Researcher: The target is a putative pre-16S rRNA nuclease from the Parcubacteria group: MKLLAIDWGEKRLGLAISQDEKWAFPWKVLEITGLTKAIEAISEIIEAEKIETLVIGLPIGLNGKDTEQTSRIREIVADLRNVLEVPVETVDERLTSEAAEKLNLESGKTKGPTDAVAAAQILETFLQQKNS

The starting binder is a nanobody: DVQLVESGGGLVQPGGSLRLSCAASESIASYSKIAWYRQGPGEQRELVAVINKKGYTLYADSVKGRFTISRDNAKNMVYLLMSNLRPEDTAVYYCNRLNSKPWGQGTQVTVSS

Computed backbone of the complex, before any changes:
Amino acid sequence: MKLLAIDWGEKRLGLAISQDEKWAFPWKVLEITGLTKAIEAISEIIEAEKIETLVIGLPIGLNGKDTEQTSRIREIVADLRNVLEVPVETVDERLTSEAAEKLNLESGKTKGPTDAVAAAQILETFLQQKNS
Amino acid sequence: DVQLVESGGGLVQPGGSLRLSCAASESIASYSKIAWYRQGPGEQRELVAVINKKGYTLYADSVKGRFTISRDNAKNMVYLLMSNLRPEDTAVYYCNRLNSKPWGQGTQVTVSS
């Protein structure tokens, strides 16, 4: 099964891909403004790469409650489910290695992985859950 | 192949209204998602509005609140009602199934005084 994972930012989408459900690869970053432009770009990728499932990270707050960003992403997921031809799955970002790294970094640093690497961590988490 | 034919374009003054039509060669009740796109002079084609078979609608930010997509399954028609038109809405408008090829001829909309 071919999978595309997205780390959905305000102006950038981090993308990662898996061809075989075994490995997640950071792929690229798209600079996108607006949901319809994102849908067009994602739809082109789905067709060109024969993607069968889309995976999106949910940035749930560390206390388990939705933040404003979480709510925005849930709305985007609902919109995508209404317009895309492939299943859209979500991953709780608290379960990713990026979330563990962010928790540690709140004590002293602000740097995180690139957007494409963040998407790969989302995809790895999904694959671990699917395979367990 | 299903054919979708656009019509209803024309010349309109700024602030005016226009309704575009998209006629299907067979029942649109089976079509999951139908969309309007547009391509302005020297620009890439962009998605403007989507409607799915349950009536869910989605709009580009540039047209939200001014454009309305609708479908009439009995007539095999999809419409785009455009209100409060602006010069930047000038484009060739296309309807198609979302993510589908090939493209039709489109219908020209020109907003000019």

Where do they meet?

Modeller: Mainly on the target's helix from Leu35 to Glu47, and on a second helix running through Asp79, Asn82 and Val83 into a loop at Glu85. The nanobody uses all three CDRs and some framework. Numbering is sequential along each chain, with no antibody scheme. All the structures and binding changes here come from computation, not experiment.

Researcher: What does Tyr56Arg do in the binder's CDR2?

Modeller: It underperforms badly in silico. Tyr56 hydrogen-bonds to the target's Asp79 and lies against Asp79, Asn82 and Val83. With arginine, the nanobody cannot be placed reliably. A positive charge might seem to suit Asp79, but a flexible chain probably cannot replace the ring's broad, flat surface.

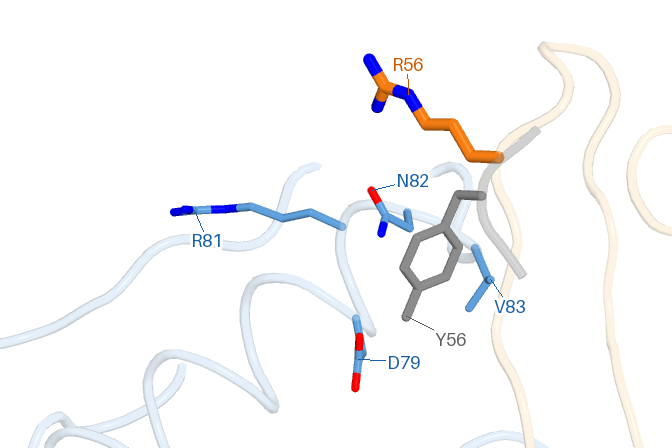
Tyr56Arg near target Asp79, Arg81, Asn82 and Val83, with the old side chain gray, the new one orange and target residues blue. Dashes in these pictures mark polar contacts in a single prediction; the text goes by what most predictions agree on, which may be fewer bonds.

Researcher: And Leu58Phe, in the same CDR?

Modeller: This variant underperforms the parent sequence by a wide margin in silico. Leu58 rests against the target's Leu35 and Asp79, bridging the helices. Phenylalanine yields no dependable binding geometry, so I can only infer that a rigid ring is too bulky there.

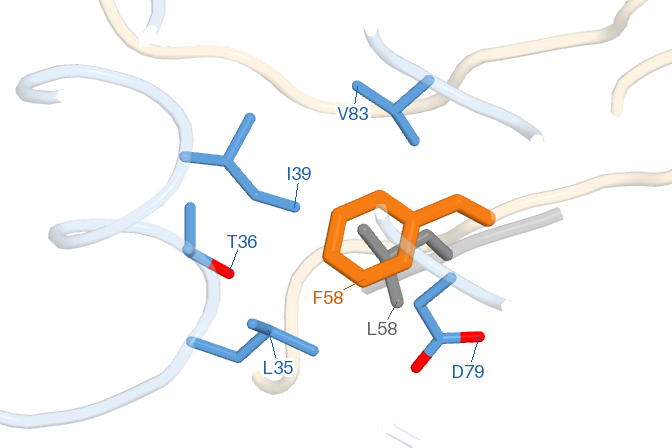
Leu58Phe with target Leu35, Thr36, Ile39, Asp79 and Val83.

Researcher: What about Tyr56Trp?

Modeller: It underperforms in silico. Tryptophan keeps the hydrogen bond to Asp79 and the contact with Asn82, but loses the packing against Asp79 and Val83. The binder's Lys33 picks up Asn82 and its Leu58 picks up Thr36, apparently without compensating. The larger ring seems to fit less closely than tyrosine.

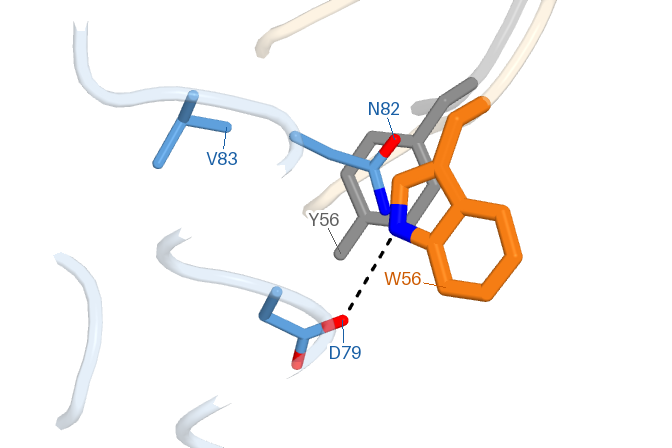
Tyr56Trp beside target Asp79, Asn82 and Val83.

Researcher: How does Asn99Gly fare in CDR3?

Modeller: In silico, it underperforms the parent sequence. Asn99 touches the target's Ser43 and hydrogen-bonds to it. Glycine has no side chain to do either, and the complex becomes uncertain. This interface may depend on that bond to steady CDR3.

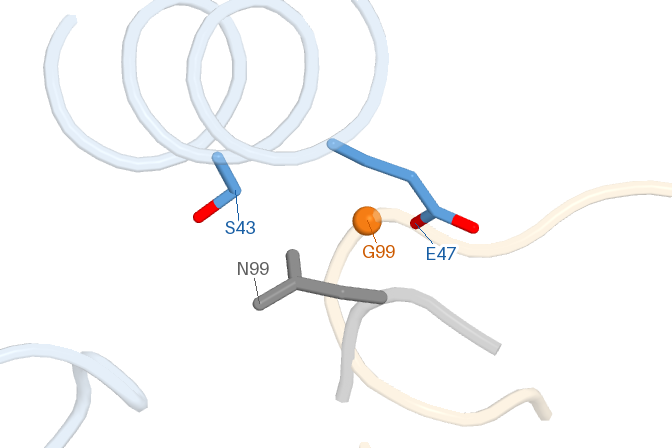
Asn99Gly near target Ser43 and Glu47.

Researcher: What happens with Lys33Ser/Ile34Leu in CDR1?

Modeller: The pair outperforms in silico and becomes the parent sequence. Lys33 lies against the target's Val83 and forms a salt bridge with Glu85, whereas Ser33 hydrogen-bonds to the backbone of Val83. Neither residue at 34 makes a lasting target contact. Elsewhere, the binder's Ser32 meets Glu85, Tyr37 meets Glu40, and Leu58 shifts from Leu35 to Ile39. A short side chain may let CDR1 settle closer, though I cannot divide the credit between the mutations.

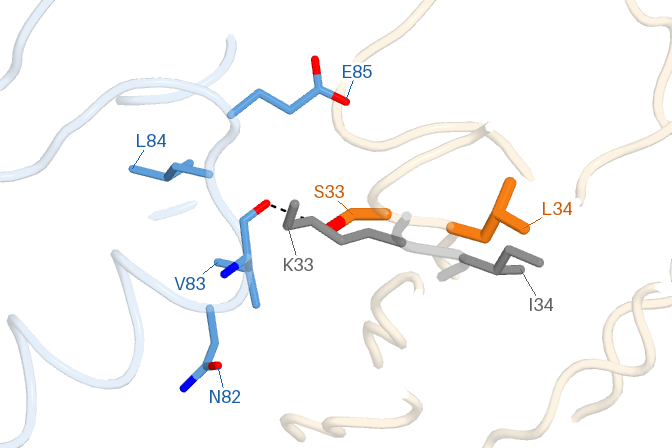
Lys33Ser/Ile34Leu with target Asn82, Val83, Leu84 and Glu85.

Researcher: And Tyr56Lys/Leu58Trp on that sequence?

Modeller: Together they underperform severely in silico. In the parent sequence, Tyr56 covers the target's Asp79, Asn82 and Val83, while Leu58 touches Ile39 and Asp79. The variant has no trustworthy placement. Losing the ring at 56 or adding bulk at 58 could each be responsible.

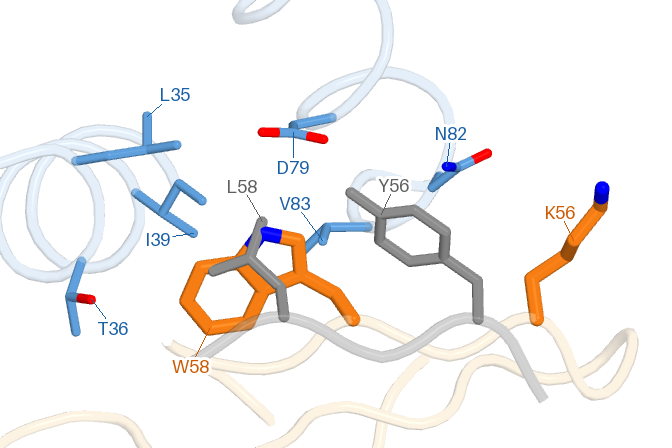
Tyr56Lys/Leu58Trp among target Leu35, Thr36, Ile39, Asp79, Asn82 and Val83.

Researcher: What does Ser32Lys do in CDR1?

Modeller: It outperforms the parent sequence in silico and is carried forward. Ser32 only touches the target's Glu85. Lysine lies along Leu84 and Glu85 and hydrogen-bonds to the backbone of Arg81 and Leu84. Carbonyl oxygens are exposed where a helix ends, so its positive tip plausibly caps this one. The binder's Arg97 also gains a salt bridge with Glu85, and Leu58 exchanges Ile39 for Leu35 and Val83.

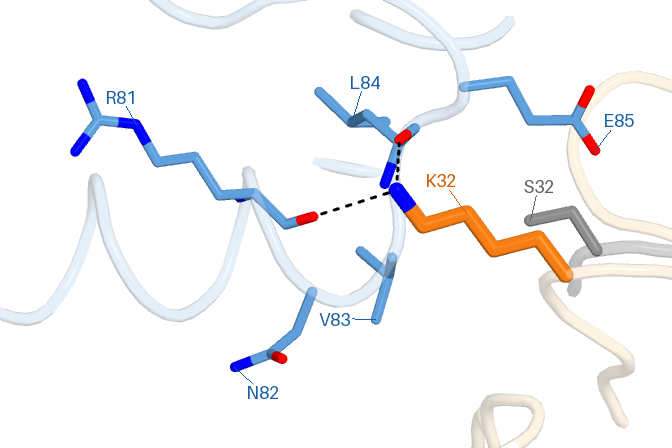
Ser32Lys beside target Arg81, Asn82, Val83, Leu84 and Glu85.

Researcher: How about Arg97Val/Leu98Tyr in CDR3?

Modeller: That variant underperforms heavily in silico. Arg97 pairs with the target's Glu85, and Leu98 nestles against Ile39 and Val83. With both replaced, it is unclear how the nanobody would sit. Valine cannot form the salt bridge and tyrosine may crowd the hydrophobic patch, but their effects are not separable here.

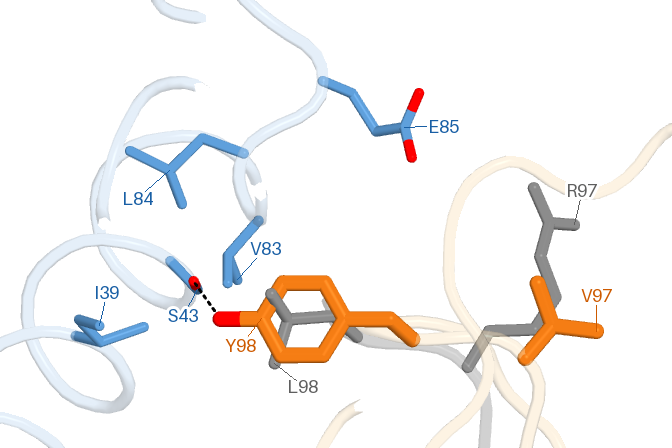
Arg97Val/Leu98Tyr with target Ile39, Ser43, Val83, Leu84 and Glu85.

Researcher: What does Asn99Gly do in the current parent sequence?

Modeller: Here it outperforms in silico, and it is kept. In this background Asn99 touches the target's Ser43 without hydrogen-bonding to it, so there is less to lose. Glycine only grazes Ser43, Glu44 and Glu47, but the binder's Arg97 gains a salt bridge with Glu47 and Leu98 reaches Ser43. Extra room or flexibility probably helps those neighbors settle. The same mutation can have opposite effects once the surrounding interface changes.

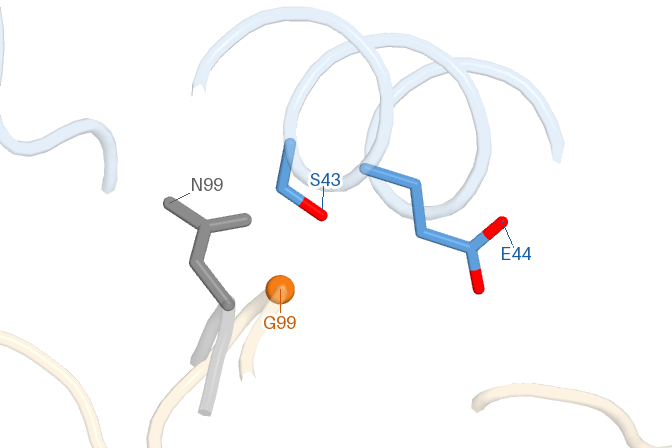
Asn99Gly near target Ser43 and Glu44.

Researcher: And Ser100Lys, next along CDR3?

Modeller: It performs about level in silico, so the parent sequence stands. Ser100 has no persistent target contact, while lysine forms salt bridges with Glu47 and Glu85. The binder's Glu46 also pairs with the target's Lys37, and Leu98 makes a backbone hydrogen bond to Ser43. However, Arg97 loses Glu47 and Leu58 loses Val83. The lysine may largely be taking over a job arginine already does.

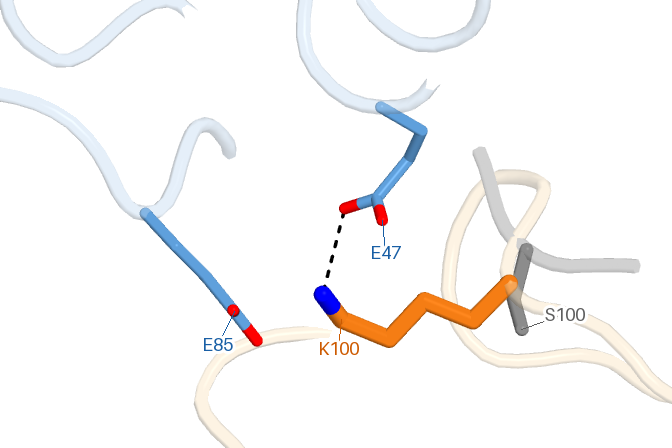
Ser100Lys with target Glu47 and Glu85.

Researcher: What comes of Ser33Pro/Leu58Arg?

Modeller: In silico, the combination underperforms drastically. Ser33 hydrogen-bonds to the backbone of the target's Val83, and Leu58 touches Leu35, Asp79 and Val83. No reliable complex emerges for the variant. Proline cannot donate a hydrogen bond, and arginine brings length and charge to a largely hydrophobic spot. Either could explain the result.

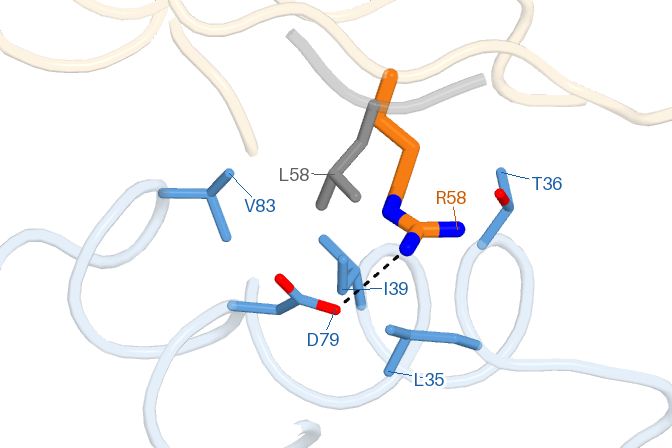
Leu58Arg among target Leu35, Thr36, Ile39, Asp79 and Val83.

Researcher: And Ser33Thr/Leu58Val at the same positions?

Modeller: This pair roughly matches the parent sequence in silico and is not adopted. Threonine preserves serine's hydrogen bond and contact with the target's Val83. Valine keeps Leu35 and Asp79 but touches Ile39 instead of Val83, and the binder's Tyr56 also loses Val83. Compact side chains of similar chemistry seem to be tolerated, at least together.

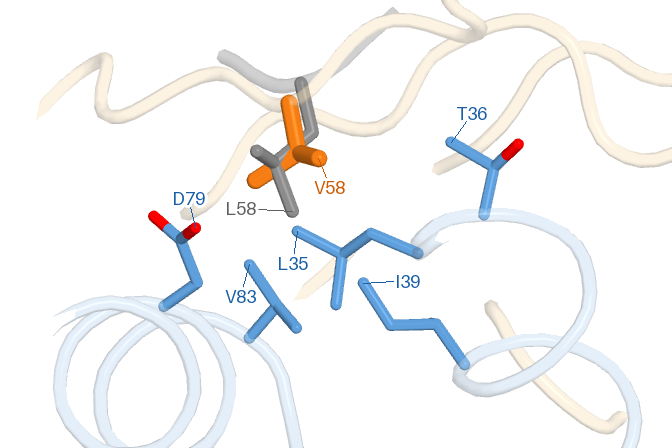
Leu58Val among target Leu35, Thr36, Ile39, Asp79 and Val83.

Researcher: What about Tyr56Asp?

Modeller: It underperforms by a long way in silico. Tyrosine's hydrogen bond to the target's Asp79 and its broad packing give way to a faint brush with Asn82. Leu58 gains Ile39, to little apparent benefit. Aspartate is short and may be repelled by Asp79, but arginine also fares badly here, so the missing ring is the likelier common cause.

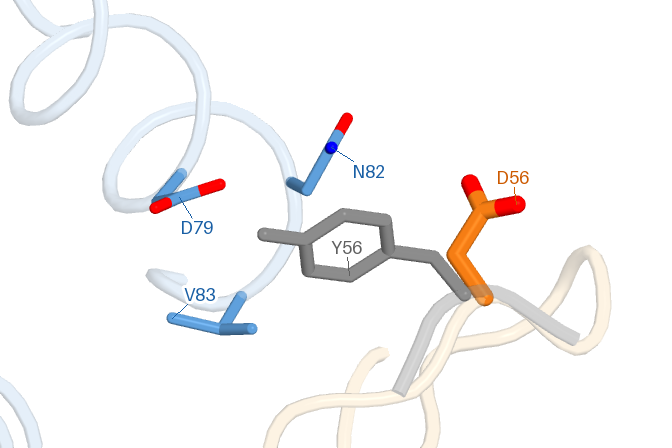
Tyr56Asp beside target Asp79, Asn82 and Val83.

Researcher: How does Leu98Asn fare in CDR3?

Modeller: The variant sharply underperforms in silico. Leucine fits against the target's Ile39, Ser43 and Val83, whereas asparagine only skims Ser43 and Glu85. Arg97 loses its salt bridge with Glu47, and Leu58 moves from Val83 to Thr36. The side chains are similar in size, which suggests that leucine's hydrophobic character is what matters.

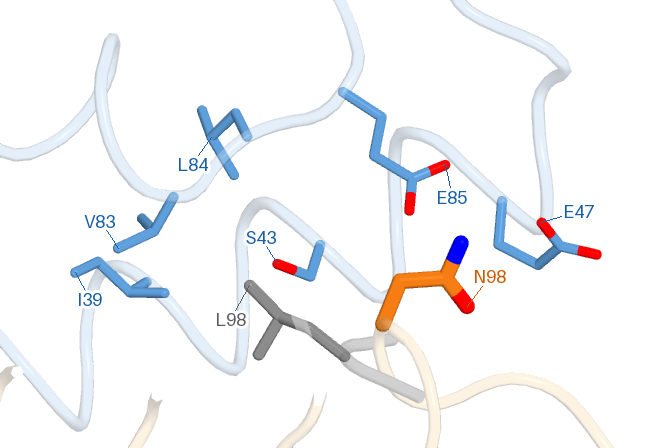
Leu98Asn with target Ile39, Ser43, Glu47, Val83, Leu84 and Glu85.

Researcher: What does Leu58Trp do alone?

Modeller: It greatly underperforms the parent sequence in silico. Tryptophan keeps the target's Val83 but swaps Leu35 and Asp79 for Thr36 and Ile39. Over in CDR1, Lys32 loses its hydrogen bonds to Arg81 and Leu84, along with its packing against Leu84. The bulky ring seems to shift the nanobody enough to disturb another loop.

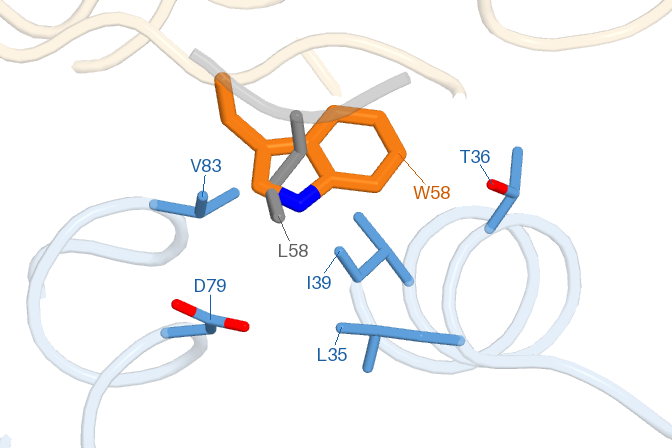
Leu58Trp among target Leu35, Thr36, Ile39, Asp79 and Val83.

Researcher: And Asn52Pro in CDR2?

Modeller: It neither outperforms nor underperforms appreciably in silico, and Asn52 stays. Asparagine hydrogen-bonds to the backbone of the target's Asn82, while proline simply rests against that residue. Tyr56 gains a backbone hydrogen bond with Asn82 but loses Val83, and Leu58 loses Leu35. The gains and losses appear to cancel.

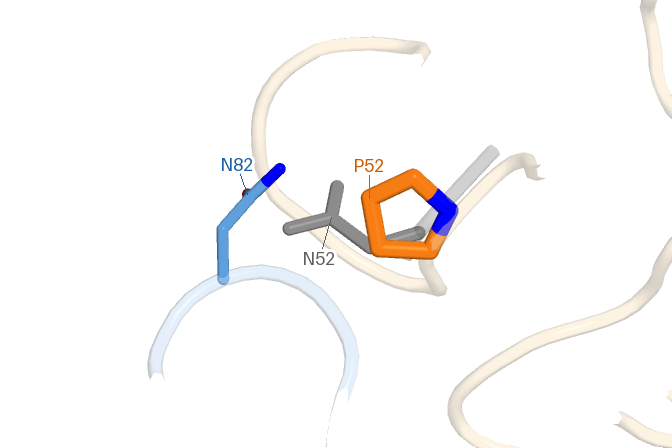
Asn52Pro beside target Asn82.

Researcher: What happens with Ser33Gln?

Modeller: It underperforms steeply in silico. Glutamine retains serine's hydrogen bond and contact with the target's Val83 and adds Glu85, while Leu58 gains Ile39. Yet Lys32 loses its hydrogen bond to the backbone of Arg81. The longer side chain may hold CDR1 away from the helix end, although these modest contact changes do not fully explain so large a drop.

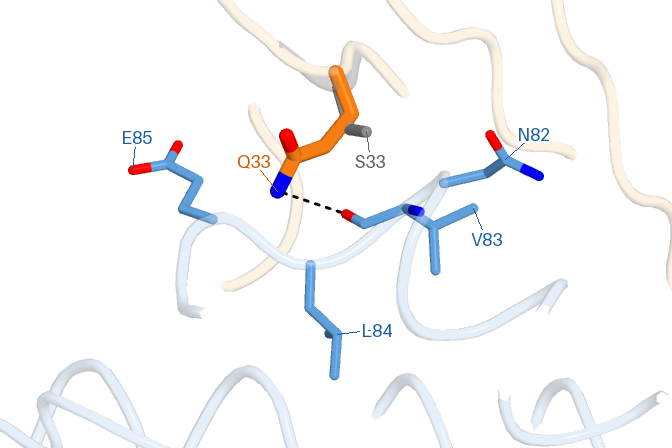
Ser33Gln with target Asn82, Val83, Leu84 and Glu85.

Researcher: Which design comes out best overall?

Modeller: The one carrying Ser32Lys/Lys33Ser/Ile34Leu/Asn99Gly. It far outperforms the starting nanobody in silico, with a confidently predicted interface.

Its sequence is: DVQLVESGGGLVQPGGSLRLSCAASESIASYKSLAWYRQGPGEQRELVAVINKKGYTLYADSVKGRFTISRDNAKNMVYLLMSNLRPEDTAVYYCNRLGSKPWGQGTQVTVSS

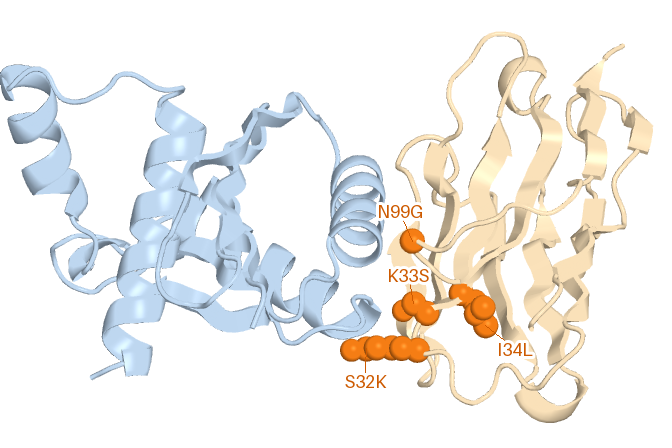
The final complex, with the target pale blue, the binder pale orange and side chains that differ from the start as orange spheres.

Researcher: So what does this target want from a binder?

Modeller: The predictions favor close-fitting cover of the target's Leu35, Ile39 and Val83, with polar contacts around the rim. On the binder, that means leucine at 98 and a compact aliphatic residue at 58. Tyrosine is preferred at 56, where it both packs and hydrogen-bonds to Asp79. Val50 also meets Val83, and framework residues Tyr37, Leu47 and Ala60 rest on the helix bearing Thr36 and Glu40, though none of these is varied here.

In CDR1, the predictions favor lysine at 32 to reach the backbone of Arg81 and Leu84, beside a small hydroxyl-bearing residue at 33 for the backbone of Val83. In CDR3, Arg97 pairs with the target's Glu47 and Glu85, and glycine at 99 helps only in the background with the altered CDR1. Proline at 52 and lysine at 100 make little difference.

The predictions argue against aromatic bulk at 58, charge or a larger ring at 56, polar asparagine at 98 and a long side chain at 33. On this surface, a new contact is of little use if it displaces one that a neighbor already makes.